# Substitutions at the interface between a nanobody and an orphan protein

A histidine in a loop of the target, an orphan protein, stood out at the starting interface, where the nanobody surrounded it with aromatic and threonine side chains. All structures and binding outcomes described here were computed, and none was measured.

Target sequence: MNTHESAELMLETGLFYTATTLARTFRESPEKGQRVIKNILANARYTVLVDHSPVKKYKVTAIDGRTMTIDQLQRKAILIKRPCFIGAQQV

Starting nanobody: QVQLQESGGGLVQAGGSLRLSCAASGSLAGILLSTWYRQAPGKQREWVATMDRNGAINYASSVEGRFTLSRDNAKNTVYLQMNSLKPEDTAVYYCNLESMDDDYWGQGTQVTVSS

Computed backbone of the complex, before any changes:
Amino acid sequence: MNTHESAELMLETGLFYTATTLARTFRESPEKGQRVIKNILANARYTVLVDHSPVKKYKVTAIDGRTMTIDQLQRKAILIKRPCFIGAQQV
Amino acid sequence: QVQLQESGGGLVQAGGSLRLSCAASGSLAGILLSTWYRQAPGKQREWVATMDRNGAINYASSVEGRFTLSRDNAKNTVYLQMNSLKPEDTAVYYCNLESMDDDYWGQGTQVTVSS
């Protein structure tokens, strides 16, 4: 797990993570999960919402201002351009 | 090793003010989150306020408009200004500083607000 890969997954799922739950998602140690969370918090490209109850949990809400992952944006663009569902656009 | 010391607590009448300080005994380069919690007798620990690395501050709804969080990076000290205090604010207040290297907690400072 690297910092950017982890942040993209957090943005995609839209879930709150602890260091432990993030690490478990990548089958890594809690210590590595904590390091990645600290790296995300330290870098201004990541927008993070912190939930403090009962323990700190972290949610990535944007990366460089995007609220969707690149994969989600690409899928949305493909669906918008698909003619088979919206036949009028094909003609 | 860094230790945190909270200070500024005490007894105050309702409507009064206190300023809590959270001072580090060593360098705290790279503080990522600065957070105050409180715990009243018989209750679970409650979040009060947090400041992120970018200076964005969030408050619990119960204290918003009355409490102000600030930080002096030169002194490695975080402050919680508490105005318009209510008996419900009575608790032990804990400072938490999260840095790149470690997560630091103070011992707590008692705040008691009499009616």

Numbering is sequential along each chain and follows no antibody scheme. The histidine, target His52, lay against binder Thr35, Tyr37, Trp47 and Thr50. In the binder's CDR1, Leu32 rested on a target helix bearing Lys38, Leu41 and Ala42, while CDR3 made polar contacts with target Lys38, Lys56 and Tyr58. Each trial was compared with its parent, the best design up to that point.

## Trial 1: Leu32 to Gly and Ser99 to Tyr

With Leu32 to Gly in CDR1 and Ser99 to Tyr in CDR3, the nanobody was predicted to bind far worse. Leu32 had covered target Lys38, Leu41 and Ala42, and Ser99 had made a backbone hydrogen bond to that lysine. The variant could not be placed reliably on the target, so its contacts were unknown. Losing the leucine's nonpolar surface was a plausible cause, although the bulky tyrosine may have contributed.

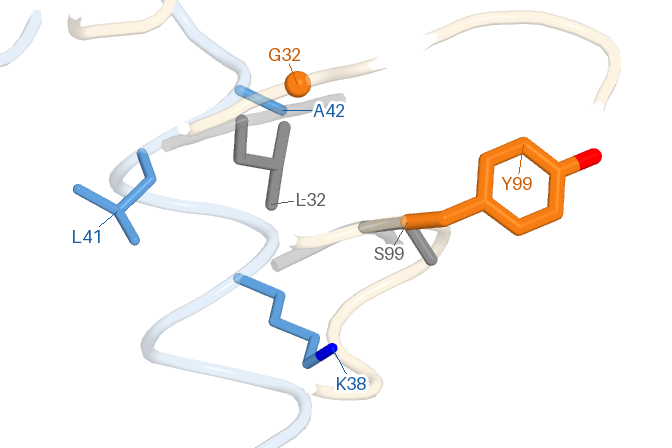
Leu32 to Gly and Ser99 to Tyr are overlaid on the parent's pose, with old side chains gray, new ones orange, and target Lys38, Leu41 and Ala42 blue. These views use one predicted model apiece and draw its polar contacts as dashes; the text follows the consensus of the predictions, so the two can differ.

## Trial 2: Asp52 to Val and Ala56 to His

The CDR2 substitutions Asp52 to Val and Ala56 to His strengthened the modelled interaction. Neither original residue had touched the target consistently. Val52 now lay against Val48 and Val50 of a target strand, whereas His56 only grazed Val48. Binder Asn58 gained a hydrogen bond to the target Val50 backbone, although those from binder Trp47 to target His52 and binder Asn96 to target Lys56 disappeared. A nonpolar side chain probably suited these valines better than a carboxylate, but neither substitution was tested alone. Both were carried forward.

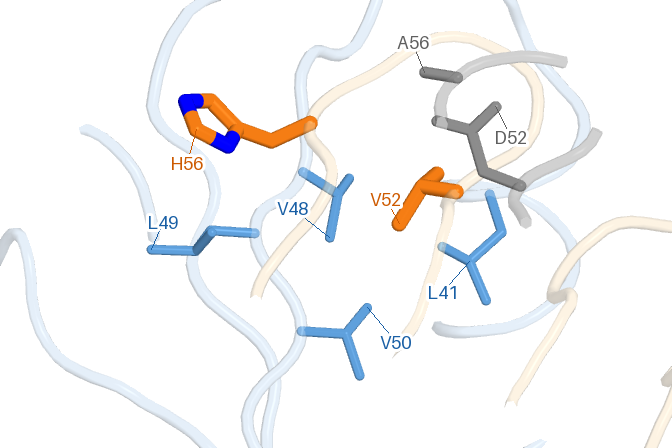
Asp52 to Val and Ala56 to His are shown with target Leu41, Val48, Leu49 and Val50.

## Trial 3: Val52 to Leu and Asn54 to Gly

Combining Val52 to Leu with Asn54 to Gly in CDR2 was expected to reduce affinity. Leu52 kept the contacts with target Val48 and Val50 and reached Leu41, but binder Thr50 came away from Val50. Gly54 lacked the asparagine's faint contact with target Ala44. The leucine may have crowded its neighbours, or the glycine may have loosened the loop.

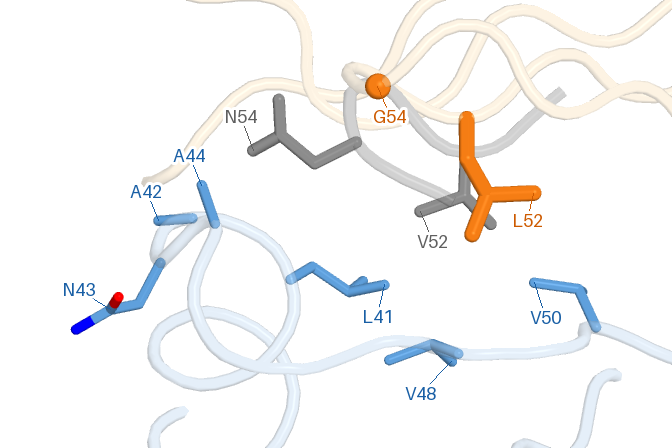
Val52 to Leu and Asn54 to Gly appear beside target Leu41, Ala42, Asn43, Ala44, Val48 and Val50.

## Trial 4: Val52 to Ile and Asn58 to Leu

After Val52 to Ile and Asn58 to Leu in CDR2, the modelled interaction became much weaker. Ile52 touched target Val50 but no longer Val48. Asn58 had rested on target Leu49 and hydrogen-bonded to the Val50 backbone, whereas Leu58 simply leaned on Val50. A leucine side chain cannot hydrogen-bond, so it may have left a polar group on the strand unsatisfied.

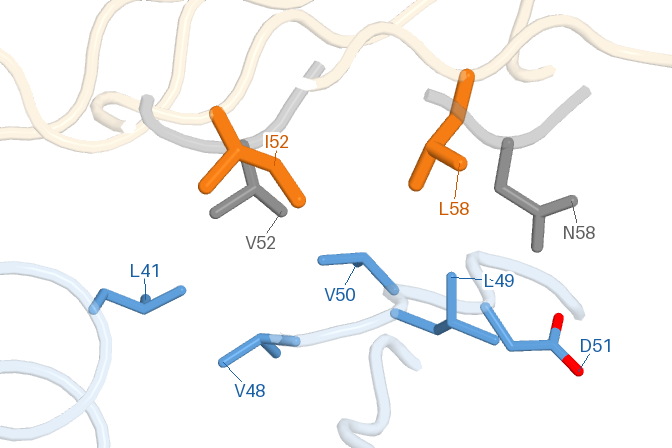
Val52 to Ile and Asn58 to Leu are drawn with target Leu41 and Val48 through Asp51.

## Trial 5: Thr50 to Gln and Asn58 to Tyr

The CDR2 variant carrying Thr50 to Gln and Asn58 to Tyr was predicted to bind worse. Gln50 gave up the threonine's hydrogen bond to target His52 and bonded to the Val50 backbone, as Asn58 had done, while Tyr58 bonded to target Thr61. The pose shifted, separating binder Leu32 from target Lys38 and Ala42, and binder Trp47 from target His52. The new hydrogen bonds apparently did not repay the lost packing.

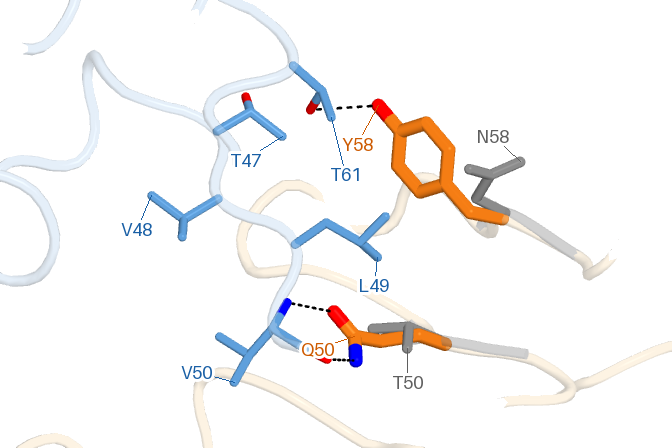
Thr50 to Gln and Asn58 to Tyr are shown near target Thr47 through Val50 and Thr61, with the parent overlaid on the new pose.

## Trial 6: Asn54 to Tyr

Asn54 to Tyr, alone in CDR2, was expected to enhance affinity. Where the asparagine had only brushed target Ala44, the tyrosine spread over Ala42, Asn43 and Ala44 at the end of the helix. The backbones of binder Tyr54 and His56 both formed hydrogen bonds with that of target Val48, and His56 also bonded to target Thr61. Binder Arg53 lost its bond to the target Ala42 backbone. The broad ring probably seated CDR2 where it could pair with the strand. Tyr54 was carried forward.

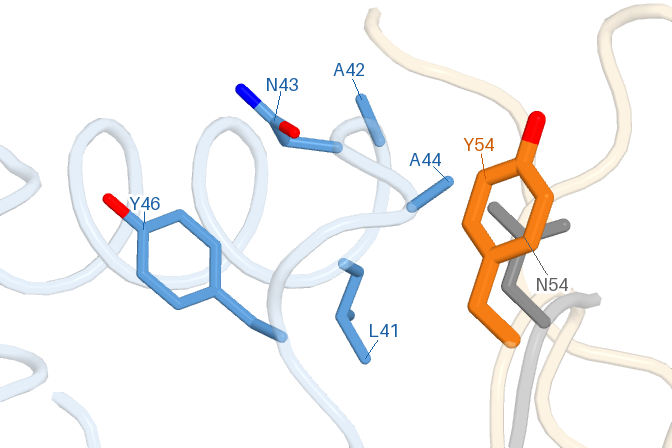
Asn54 to Tyr is shown with target Leu41, Ala42, Asn43, Ala44 and Tyr46.

## Trial 7: Tyr54 to Met

Changing Tyr54 to Met weakened the modelled interaction. Methionine retained only the contact with target Ala44. The backbone pairing with target Val48 disappeared, and binder His56 lost its contact with target Leu49 and its bond to Thr61. Hydrophobicity alone therefore seemed insufficient, and the rigid, flat ring may have positioned the neighbouring residues.

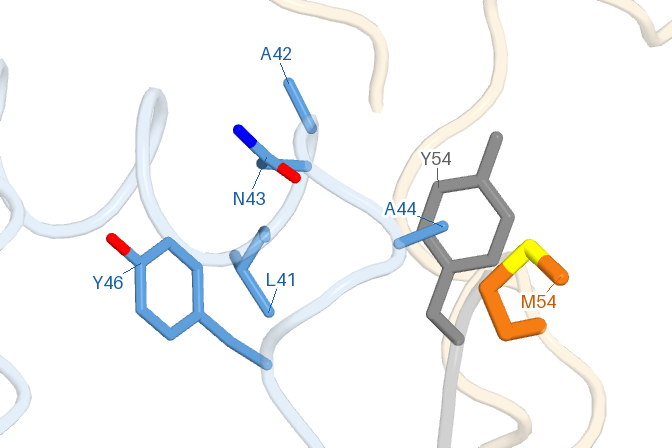
Tyr54 to Met appears alongside target Leu41 through Ala44 and Tyr46.

## Trial 8: Leu33 to Glu

Leu33 to Glu in CDR1 left predicted binding essentially unchanged. The glutamate preserved the contact with target Leu41, formed a salt bridge with Lys56 and hydrogen-bonded to Tyr58. Hydrogen bonds from binder Tyr37 to target His52 and from binder Met100 to target Lys38 were lost. These losses, with the cost of stripping water from a charge, may have cancelled the gains. The parent kept Leu33.

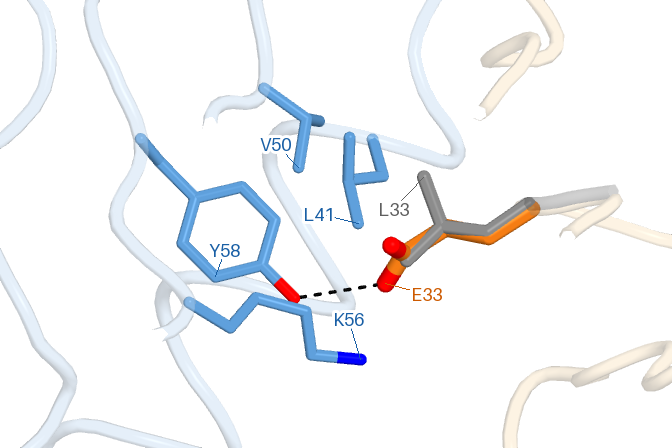
Leu33 to Glu is drawn with target Leu41, Val50, Lys56 and Tyr58.

## Trial 9: Tyr54 to Arg and Met100 to Ser

Together, Tyr54 to Arg in CDR2 and Met100 to Ser in CDR3 were expected to reduce affinity sharply. Arg54 made no lasting contact, and binder His56 again lost its hydrogen bonds to target Val48 and Thr61. Ser100 scarcely reached target Lys38, which Met100 had held through packing and a backbone hydrogen bond. The CDR2 losses echoed those seen with Met54, although either substitution could have added to the decline.

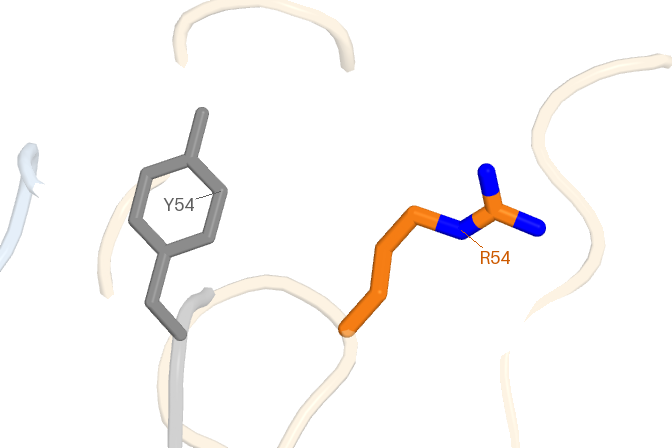
Tyr54 to Arg is shown with the parent overlaid on the new pose and no target residues drawn.

## Trial 10: Val52 to Ile and His56 to Asn

With Val52 to Ile and His56 to Asn in CDR2, the design was predicted to bind worse. Ile52 added target Leu41 and Leu49 to the valine's contacts. Asn56, however, touched only target Leu49, whereas histidine had also engaged Thr47 and Thr61, and neither binder residue 54 nor 56 still paired with the target Val48 backbone. Wider nonpolar contact apparently could not replace that pairing.

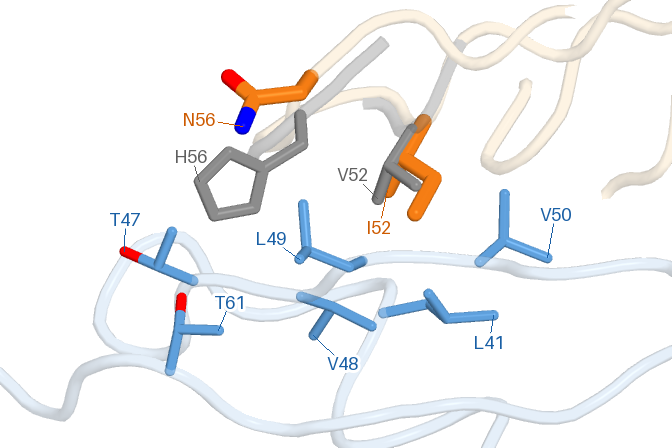
Val52 to Ile and His56 to Asn appear with target Leu41, Thr47 through Val50, and Thr61.

## Trial 11: Leu32 to Ala and Arg53 to Ala

Leu32 to Ala in CDR1 and Arg53 to Ala in CDR2 made the modelled interaction far weaker. No dependable arrangement of the complex emerged. In the parent, Leu32 had sat on the target helix, while Arg53 had only skimmed target Leu41 and Ala42. This contrast and the similar result in trial 1 suggested that shortening Leu32 was costly, though neither trial isolated it.

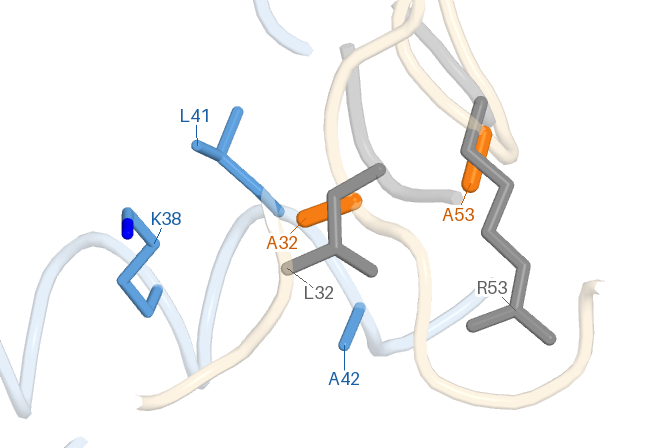
Leu32 to Ala and Arg53 to Ala are shown with target Lys38, Leu41 and Ala42.

## Trial 12: Thr50 to Pro

Thr50 to Pro in CDR2 was expected to reduce affinity greatly. Proline kept the contact with target Val50 and also lay against His52. Elsewhere, binder Leu33 moved from target Leu41 to Lys56, and binder Tyr37 stopped packing against target His52. These changes did not readily explain so large a loss. Proline lacks a backbone NH and may have strained the binder's local structure.

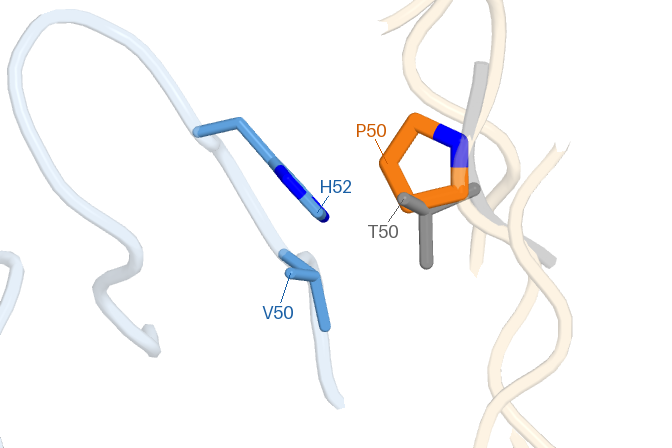
Thr50 to Pro is drawn beside target Val50 and His52.

## Trial 13: Thr35 to Ile

After Thr35 to Ile in CDR1, the nanobody was predicted to bind better. Thr35 had no consistent target contact in this parent, whereas isoleucine reached the target's His52. That histidine gained a hydrogen bond with binder Trp47 and lost its contacts with binder Tyr37, while binder Met100 lost its backbone bond to target Lys38. Isoleucine is branched like threonine but larger and nonpolar, and it probably filled space beside the histidine. Ile35 was carried forward.

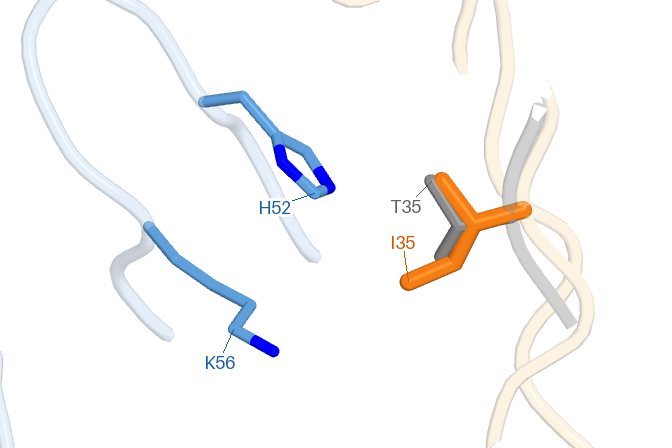
Thr35 to Ile is shown with target His52 and Lys56.

## Trial 14: Leu33 to Phe and His56 to Gln

Pairing Leu33 to Phe in CDR1 with His56 to Gln in CDR2 greatly weakened the modelled interaction. Phe33 extended beyond target Leu41 to Val50 and Tyr58. Gln56 kept the backbone bond with target Val48 but none of the histidine's contacts with Thr47, Leu49 or Thr61. Binder Val52 also left target Val48, and binder Glu98 lost its salt bridge to target Lys38. Crowding by phenylalanine and loss of the histidine ring were both possible causes.

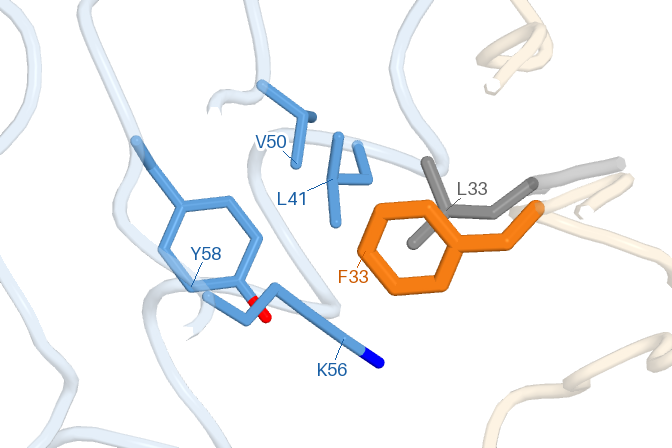
Leu33 to Phe appears with target Leu41, Val50, Lys56 and Tyr58.

## Trial 15: Leu32 to Tyr

The single CDR1 substitution Leu32 to Tyr was expected to reduce affinity. Tyrosine still covered target Leu41 and Ala42 but not Lys38. That lysine also lost its salt bridge with binder Glu98 and its backbone bond with binder Ser99, while regaining one with binder Met100. Taken with the glycine and alanine variants, this suggested that the helix favored leucine's size and shape over either more or less bulk.

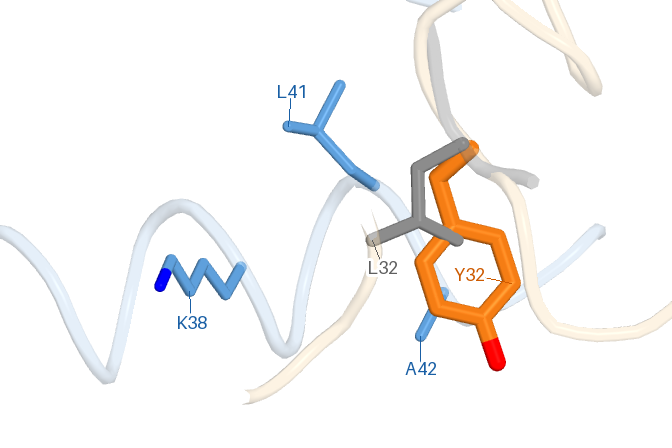
Leu32 to Tyr is drawn with target Lys38, Leu41 and Ala42.

## Trial 16: Leu33 to Val and Gly55 to Tyr

The variant with Leu33 to Val in CDR1 and Gly55 to Tyr in CDR2 was predicted to bind much worse. Val33 maintained the contact with target Leu41. Tyr55 traded glycine's marginal contacts with target Thr47 and Val48 for equally faint ones with Ala44 and Tyr46, and binder Tyr54 came off target Ala42, Asn43 and Ala44. The loop may have needed glycine's small size or backbone freedom to place Tyr54, although an effect of Val33 could not be excluded.

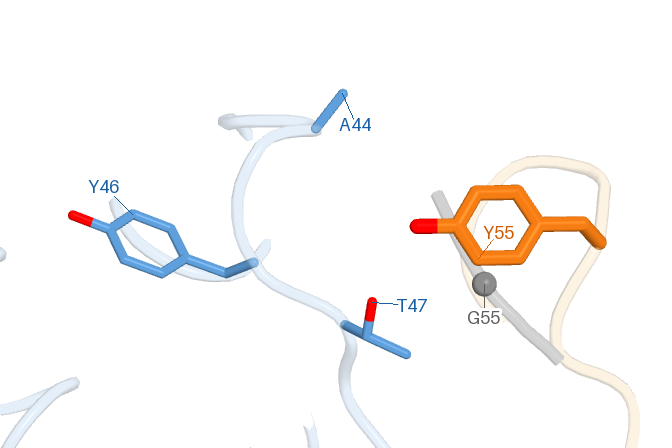
Gly55 to Tyr is shown near target Ala44, Tyr46 and Thr47, with the parent overlaid on the new pose.

## The design with Thr35 to Ile, Asp52 to Val, Asn54 to Tyr and Ala56 to His

The best design combined these four substitutions. It was predicted to bind far better than the starting nanobody, and its interface was modelled with confidence.

Final sequence: QVQLQESGGGLVQAGGSLRLSCAASGSLAGILLSIWYRQAPGKQREWVATMVRYGHINYASSVEGRFTLSRDNAKNTVYLQMNSLKPEDTAVYYCNLESMDDDYWGQGTQVTVSS

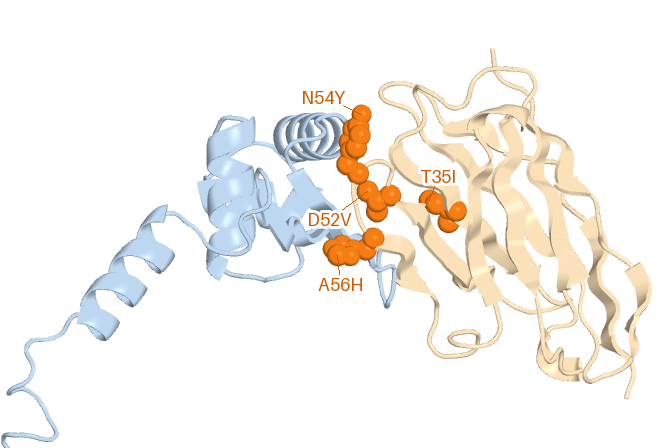
The whole final complex is shown with the target pale blue, the binder pale orange, and side chains that differ from the start as orange spheres.

The predictions favored a CDR2 fitted closely along the target strand from Thr47 to Val50. This meant a compact nonpolar Val52 against the target's valines, an aromatic Tyr54 over the end of the helix, His56 reaching target Thr61, and a polar Asn58 bonded to the strand's backbone. On either side, they favored binder Leu32 on the helix and a branched, nonpolar Ile35 beside target His52, supported by binder Trp47 and Thr50. Binder Glu98, never varied, supplied the negative charge for target Lys38 and Lys56, and binder position 33 accepted leucine or glutamate.

The predictions disfavored tyrosine at binder position 32, proline at 50 and methionine at 54. On the less direct evidence of paired substitutions, they also disfavored shrinking Leu32, enlarging Val52 or Gly55, placing arginine at 54, and replacing His56 or Asn58. Added contacts were no guarantee of a predicted gain, and the favored design kept both its cover of the helix and its backbone pairing with the strand.